# An antibody Fv against a phage coil-containing protein

A glutamate on an exposed strand, close to a lysine and a histidine, marks this site on a coil-containing protein from unclassified Caudoviricetes. All structures and outcomes here are model predictions, and none has been checked by experiment.

Target: MKDYLAMMLDGASMIMTGNGKYHILYKGVKHELDVFDASRIRKHPSIKKSRSNVWVQRKPRFRSGAQRYF

Starting Fv: VH: EVHLVESGGALVKPGGSLKLSCAASGFTIRVYLMSWVRQTPDKRLEWVATIYPGGSDKYYPDSVKGQFTISRDNAKNTLYLQMSSLKSEDTAMYYCSIEYNFAIRYWGQGTSVTVSS VL: DVLMTQTPLSLPVSLGDQASISCKSSQSLQHSNGNNFLEWYLQKPGQSPKLLVYKASNRFSGVPDRFSGSGSGTDFTLKISRVEAEDLGTYYCFQNLYARQAFGGGTKLEIK

Backbone model:
Amino acid sequence: MKDYLAMMLDGASMIMTGNGKYHILYKGVKHELDVFDASRIRKHPSIKKSRSNVWVQRKPRFRSGAQRYF
Amino acid sequence: EVHLVESGGALVKPGGSLKLSCAASGFTIRVYLMSWVRQTPDKRLEWVATIYPGGSDKYYPDSVKGQFTISRDNAKNTLYLQMSSLKSEDTAMYYCSIEYNFAIRYWGQGTSVTVSS
Amino acid sequence: DVLMTQTPLSLPVSLGDQASISCKSSQSLQHSNGNNFLEWYLQKPGQSPKLLVYKASNRFSGVPDRFSGSGSGTDFTLKISRVEAEDLGTYYCFQNLYARQAFGGGTKLEIK
């Protein structure tokens, strides 16, 4: 079993092409995944939809100059 | 019916520039990977650019990187290839293509580019 | 980048012969899910290329069953069990596992 979430959290993009065909693009390699795995990625709280048909990791956003370390 | 029509091919001198277009009909390009593939006079096929549905992920072989720029305009249902600093090696038939389900499903008719002194 | 090597470069046949075309890649085209992302295209004279086989062994819709793709990893074969006149043209393999895609050099299937 490929760890698709680990790829996503390491900067990969998940792309849907056509209607329901998914792959993850990670370090120049296309990783095919089925609709069930893609659904788990789309619904994960650390993942966001970046553009039409493209999902990426949700990065924490800190306000510039105002944030303190916790 | 899916239809791809390339245009913009011409005879140009070395160092010149061209912008190719590929107009799509019968579907919207918005959700598809699109590519340019060229066929040189010796009939070899060479992939030269791919653009992803989001429009920001673009890939090129080293042979044309920095020379060609792929772009798409989803509102016009059109793919583009901006070519600069053209060389005789760039002489080819340029095809527009659409990929889904890990296969190139549709190819255009091609547009001819000749780079000659 | 992945290097794709096709043999032979030219394959003269008589109609009704079996034809066999080899494609080898410099890197494995097998994904961890077991699929091999290798495609075969046919370009008939005066036409654009058309898909014959995807994922190494799946015939595209409308492709006759005399076409058969096989192989895995780095070694792939396209077979035509009984060559017909409409099969003449140039065959290309294509890898689609890596984002930097690559075609083989082509195999011209022609009459002896």
């Amino acid at each position: 079993m490929k760890d698709y979430l680990a790829m996503m959290l390491d900067g990969a993009s998940m792309i849907m092409t056509g209607n329901g065909k998914y792959h993850i693009l990670y370090k120049g390699v296309k990783h095919e995944l089925d609709v069930f795995d893609a659904s788990r990625i789309r619904k994960h709280p650390s993942i966001k939809k970046s553009r039409s048909n493209v999902w990426v990791q949700r990065k924490p956003r800190f306000r510039s100059g105002a944030q303190r370390y916790f | 019916e899916v239809h791809l029509v390339e245009s913009g091919g011409a005879l140009v001198k070395p160092g010149g520039s061209l912008k190719l277009s590929c107009a799509a009909s019968g579907f919207t390009i918005r959700v598809y990977l699109m590519s340019w593939v060229r066929q040189t006079p010796d009939k070899r096929l060479e992939w030269v650019a791919t653009i992803y549905p989001g429009g920001s992920d673009k890939y090129y072989p080293d042979s044309v990187k920095g020379q060609f720029t792929i772009s798409r305009d989803n509102a016009k249902n059109t793919l583009y290839l901006q070519m600069s600093s053209l060389k005789s090696e760039d002489t080819a038939m340029y095809y527009c293509s659409i990929e889904y389900n890990f296969a190139i499903r549709y190819w255009g008719q091609g547009t001819s580019v000749t780079v000659s002194s | 980048d992945v290097l794709m090597t096709q043999t032979p470069l030219s394959l003269p046949v008589s109609l009704g012969d079996q034809a066999s075309i080899s494609c080898k890649s410099s890197q494995s085209l097998q994904h961890s899910n077991g699929n091999n992302f290798l495609e075969w295209y046919l370009q008939k004279p005066g036409q654009s290329p058309k898909l014959l086989v995807y994922k190494a062994s799946n015939r595209f819709s409308g492709v006759p069953d005399r076409f058969s793709g096989s192989g895995s990893g780095t070694d792939f074969t396209l077979k035509i069990s009984r060559v017909e006149a409409e099969d003449l043209g140039t065959y290309y393999c294509f890898q689609n596992l890596y984002a930097r895609q690559a075609f083989g050099g082509g195999t011209k299937l022609e009459i002896k």

Numbering is sequential along each chain, with antibody residues marked VH or VL. Each trial is compared with the baseline, the best design so far, and substitutions carry forward only where stated.

## VH R30L and VL H31P

This pair ranks about level with the baseline. VH L30 gives up arginine's hydrogen bond to target S52, and VL P31 loses histidine's hydrogen bond and packing with target H31. Neither original contact seems essential.

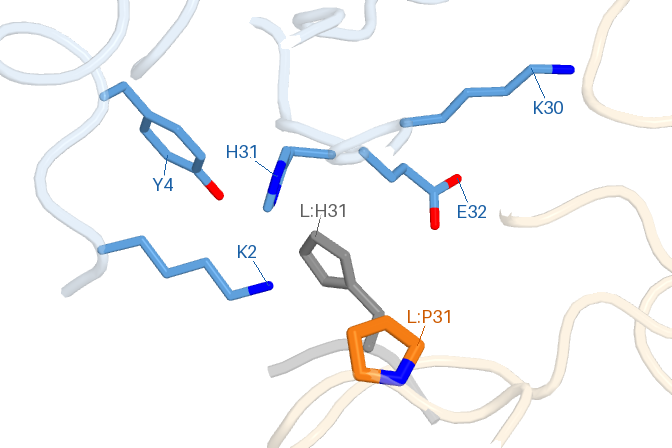
VL H31P near target K30, H31 and E32, with the old side chain gray, the new one orange and target residues blue. The close-ups each come from a single predicted structure, whose polar contacts are dashed; the text counts only contacts that most of the models share.

## VH Y32N and VL L97E

The variant ranks worse. In the baseline, VH Y32 rests on target G18, while VL L97 covers target V29 and pairs its backbone with target K30. The new complex cannot be placed reliably, though a charged glutamate plausibly suits the valine poorly.

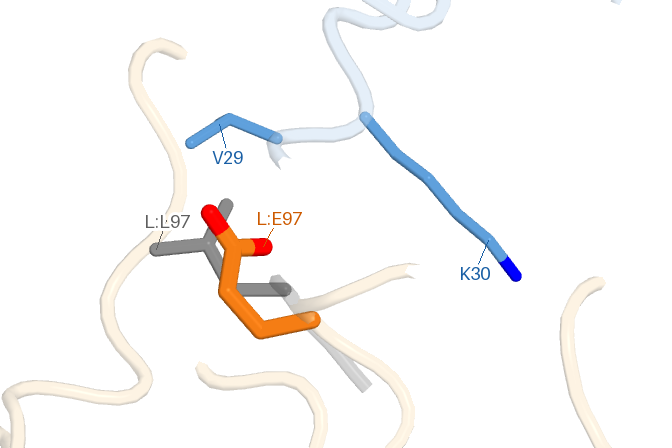
VL L97E beside target V29 and K30.

## VH R30F/Y32W

The ranking is essentially unchanged. VH W32 spreads from target G18 onto T17 and N19, but VH F30 only grazes target S52, and VH Y52 loses its hydrogen bond to target H23. Gains and losses may cancel.

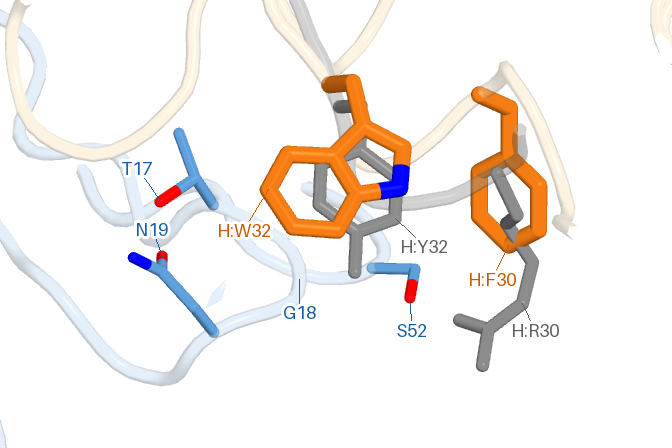
VH R30F/Y32W with target T17, G18, N19 and S52.

## VH F102L and VL L97F

Together these are predicted to weaken binding. VH F102 in CDR-H3 lies against target H23, K30 and E32, a surface that leucine may cover less well. Phenylalanine at VL 97 also adds bulk beside target V29. With the resulting pose uncertain, either could be responsible.

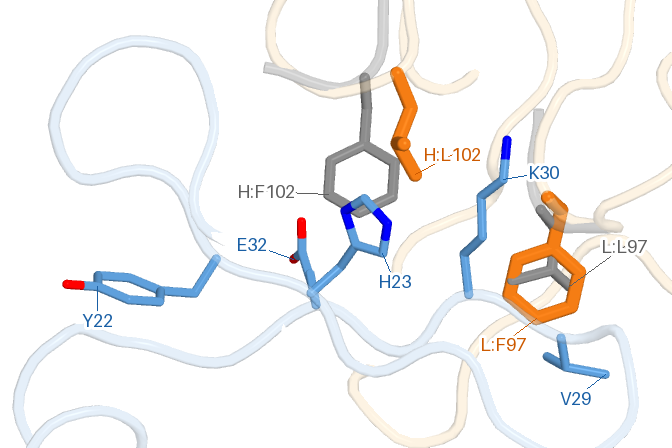
VH F102L and VL L97F around target H23, V29, K30 and E32.

## VH G54R and VL Y98L

This combination ranks worse and yields no dependable binding geometry. VH G54 in CDR-H2 sits at the edge of target R51, so arginine could bring like charges together. VL Y98L removes the ring that lies against target V29.

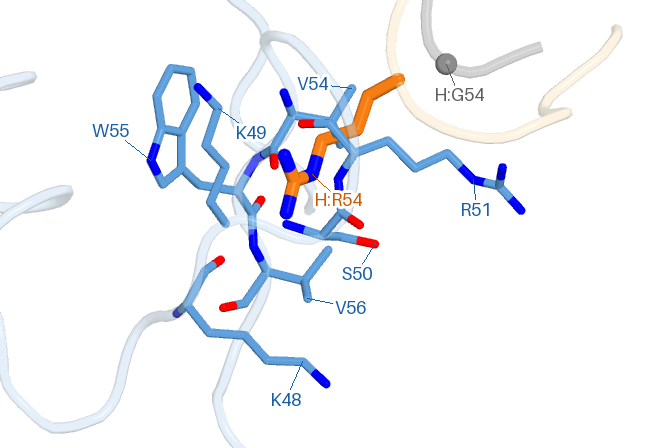
VH G54R, placed on the baseline's pose, near target K49, S50, R51 and V54.

## VL N96Y/A99Y

Predicted binding weakens. In CDR-L3, VL N96 hydrogen-bonds to target K30, and VL A99 nestles against target G28, backbone to backbone. Tyrosines may be too large for this close approach, although the model cannot settle on their arrangement.

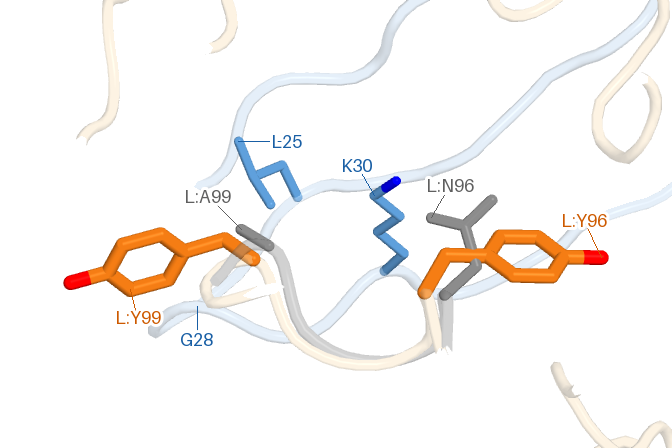
VL N96Y/A99Y, overlaid on the baseline's pose, with target L25, G28 and K30.

## VL N96D/L97V

The design ranks worse, and its placement is unreliable. Aspartate might seem a natural replacement for the asparagine bonded to target K30, but that lysine already has a salt bridge with VH E99. A further acid may be unhelpful, or the shorter VL V97 may cover target V29 poorly.

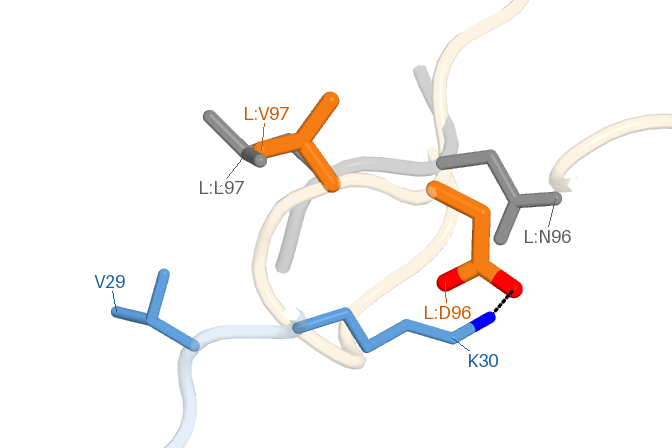
VL N96D/L97V next to target V29 and K30.

## VH Y59I and VL H31Y

The pair ranks better and becomes the baseline. VL Y31 in CDR-L1 keeps the hydrogen bond and packing with target H31, and its longer ring also reaches target E32. VH I59 makes less contact with target L25 than tyrosine did. The added VL contact is a plausible source of the gain, but neither substitution is tried alone.

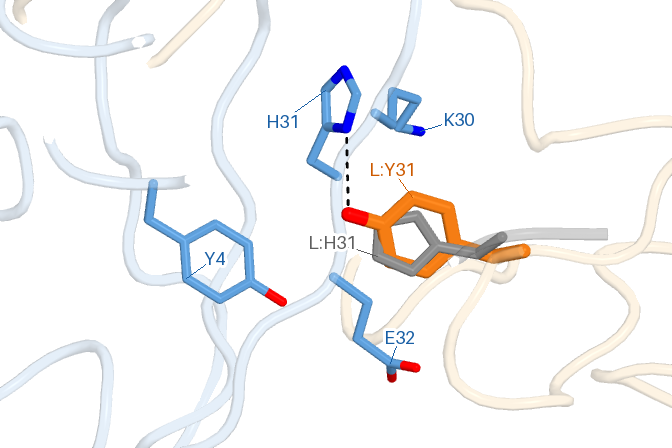
VL H31Y with target Y4, K30, H31 and E32.

## VH G54S and VL N33R

This variant ranks far worse, with no trustworthy pose. VH G54S adds a side chain near target R51, and VL N33R replaces an asparagine hydrogen-bonded to target E32. Arginine complements that acid in principle, but it may crowd VL K55, which already forms a salt bridge there.

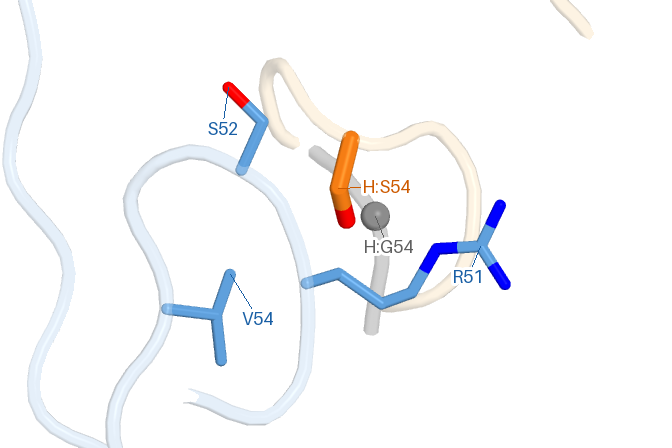
VH G54S near target R51, S52 and V54.

## VL Y98M/A99H

A large weakening of binding is predicted. Methionine replaces the ring against target V29, and histidine enlarges the residue whose backbone bonds to target G28. The new geometry is unresolved, but as with tyrosine, bulk at VL 99 may obstruct that backbone pairing.

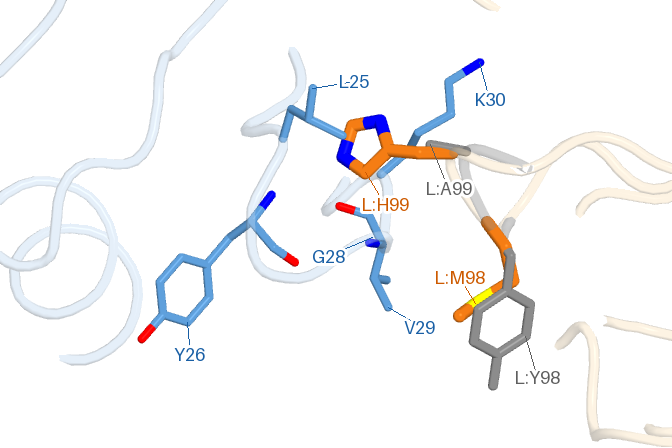
VL Y98M/A99H, superimposed on the baseline's pose, beside target G28, V29 and K30.

## VH Y32D and VL F37M

The result ranks far worse. VH 32 only brushes target G18 before and after, whereas VL M37 loses the phenylalanine's packing against target E32. VH Y52 also comes away from target H23, and VH Y100 from target T17. The missing VL ring may matter, though the new VH charge could contribute.

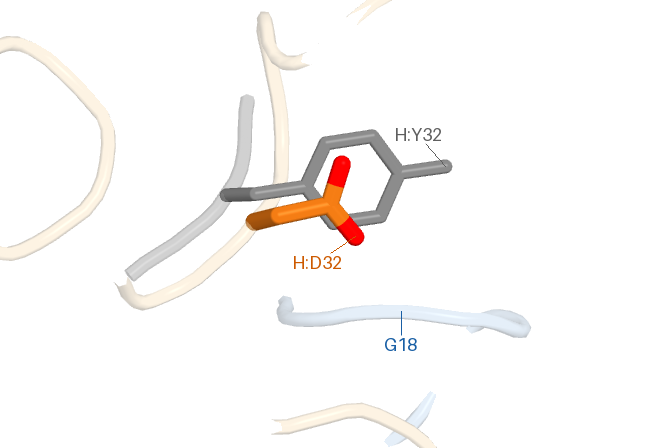
VH Y32D beside target G18.

## VH G54S/N101Y

These substitutions rank worse. VH Y101 still lies against target K21 but lacks the backbone hydrogen bond to target T17 seen with asparagine. VH S54 now meets target R51, which gains a salt bridge with VH D57, while contacts with target I15, S52 and N53 are lost. The new interactions apparently do not compensate.

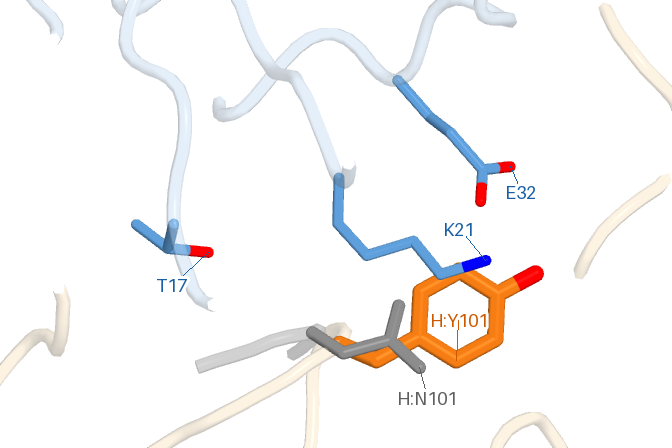
VH N101Y with target T17, K21 and E32.

## VH Y52S and VL N35H

The pair is predicted to weaken binding sharply. VH Y52 in CDR-H2 spans target I15, H23 and L25 and hydrogen-bonds to H23, and serine is probably too short to do the same. VL N35H also replaces a hydrogen-bond partner of target E32. No clear pose emerges to separate these effects.

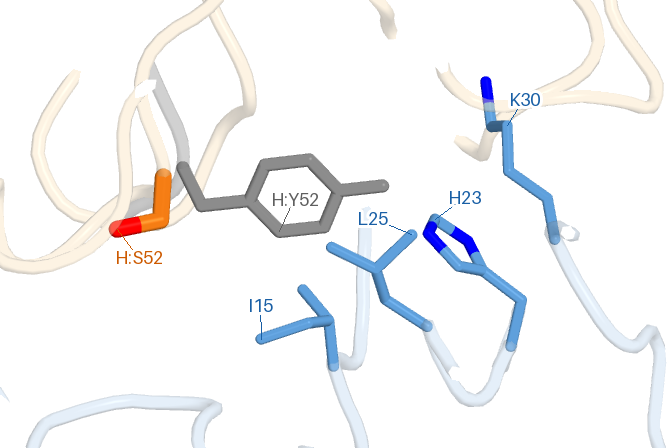
VH Y52S, set on the baseline's pose, facing target I15, H23 and L25.

## VH Y52F and VL N96S

Although conservative, these changes rank far worse and leave the pose in doubt. Phenylalanine keeps the ring but lacks the hydroxyl to bond with target H23, and serine may fall short of target K30, which asparagine reaches. Either polar contact could be important.

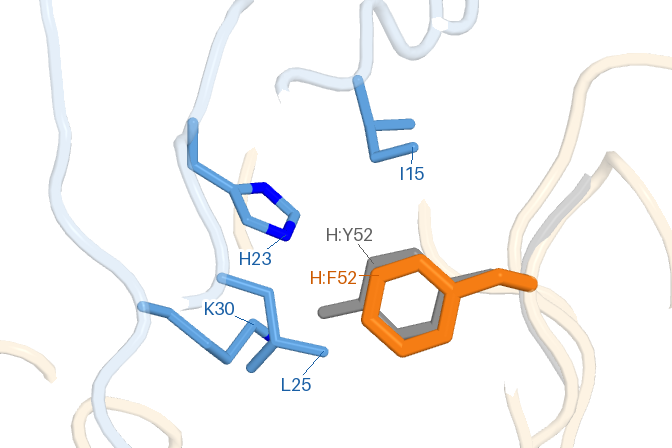
VH Y52F, laid over the baseline's pose, with target I15, H23, L25 and K30.

## VH L33N/Y52T

The ranking is far worse. VH L33 lies against target T17, adjoining the patch covered by VH Y52. Small polar replacements would probably leave this surface poorly filled, though the model offers no firm structure.

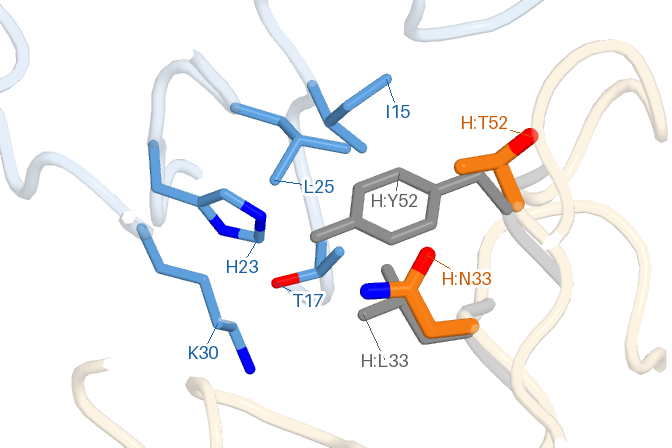
VH L33N/Y52T, mapped onto the baseline's pose, near target I15, T17, H23 and L25.

## VH D57S and VL F37Y

This pair is predicted to strengthen binding and becomes the baseline. VL Y37 retains the ring against target E32 and adds a hydrogen bond to it, a likely benefit, while VL N33 and Y31 lose their contacts with that glutamate. VH 57 stays peripheral, skimming target L25 instead of S13, and neighbouring VH S56 now meets target V54. The gain belongs to the pair.

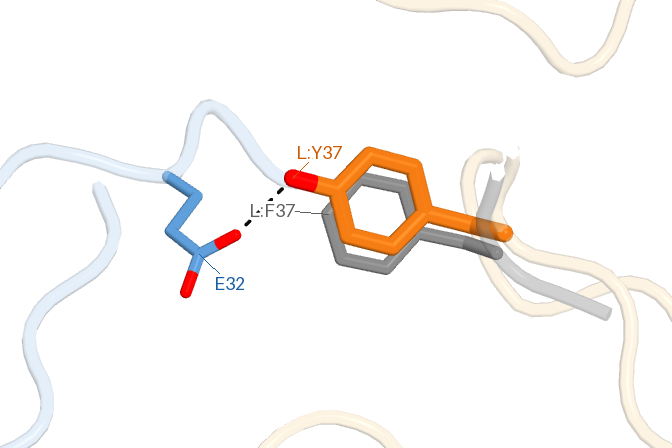
VL F37Y beside target E32.

## VH Y100Q/N101H

The variant ranks better and is carried forward as the baseline. VH H101 keeps asparagine's contact with target K21, adds hydrogen bonds to target T17 and E32, and also rests against E32. VH 100 remains marginal near target T17. VH V31 and Y32 lose contacts with target G18, while VH L33 gains one with target I15. Histidine's bridging, which tyrosine did not provide, probably helps, though it is not isolated.

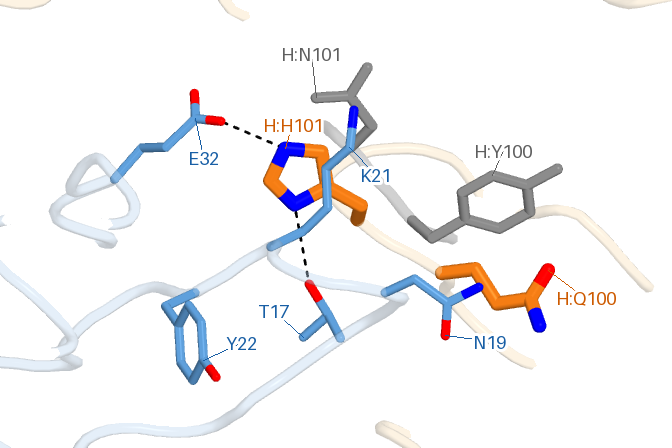
VH Y100Q/N101H among target T17, N19, K21 and E32.

## VH Y52Q and VL Y31S

Binding is predicted to weaken. VH Q52 hydrogen-bonds to target S13 but abandons I15, H23 and L25, and VL S31 has no lasting hold on target H31. VH H101 also loses its bond to target T17, and VL Y37 its packing with target E32. A new polar contact seems a poor exchange for the rings.

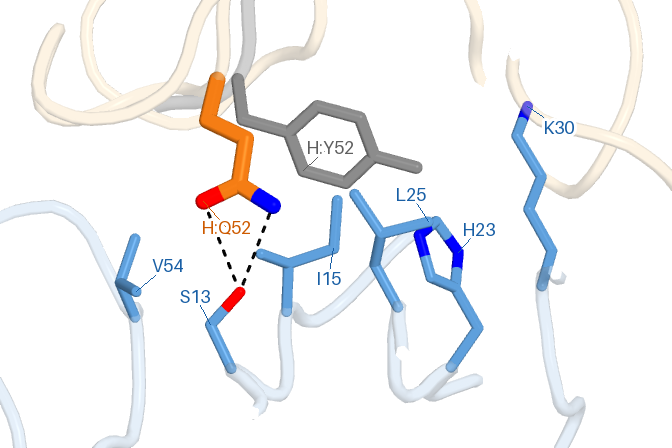
VH Y52Q with target S13, I15, H23 and L25.

## The resulting design

The best design carries VH D57S/Y59I/Y100Q/N101H and VL H31Y/F37Y. It ranks far better than the start, and its interface is modelled with confidence.

Final Fv: VH: EVHLVESGGALVKPGGSLKLSCAASGFTIRVYLMSWVRQTPDKRLEWVATIYPGGSSKIYPDSVKGQFTISRDNAKNTLYLQMSSLKSEDTAMYYCSIEQHFAIRYWGQGTSVTVSS VL: DVLMTQTPLSLPVSLGDQASISCKSSQSLQYSNGNNYLEWYLQKPGQSPKLLVYKASNRFSGVPDRFSGSGSGTDFTLKISRVEAEDLGTYYCFQNLYARQAFGGGTKLEIK

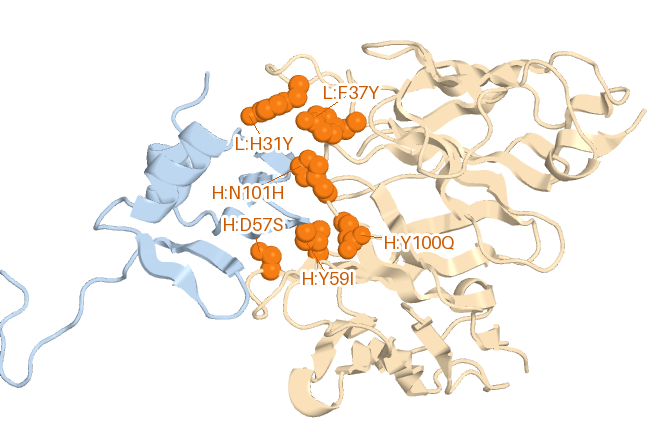
The whole final complex, with the target pale blue, the Fv pale orange and side chains that differ from the start as orange spheres.

## What the predictions favor

Target E32 is best served by hydrogen-bond donors and rings: VL N35, Y37 and K55, together with VH H101, which also reaches target T17 and K21. Target K30 pairs with acidic VH E99 and neutral VL N96, while VH F102 lies across H23, K30 and E32. Tyrosine is favored at VL 31 against target H31, and at VH 52, where it combines a ring for target I15 and L25 with a hydroxyl for H23.

Along target G28 to K30, the predictions favor keeping VL L97, Y98 and a small A99, preserving nonpolar cover and backbone pairing. VH 30 appears more tolerant.

Changes to avoid include replacing VH Y52 or G54, removing the ring at VL 37 or VH 102, enlarging VL 99, and adding charge at VL 33 or 96 merely because an opposite charge is near. Every substitution was tried in a pair, so these preferences for individual positions remain inferences.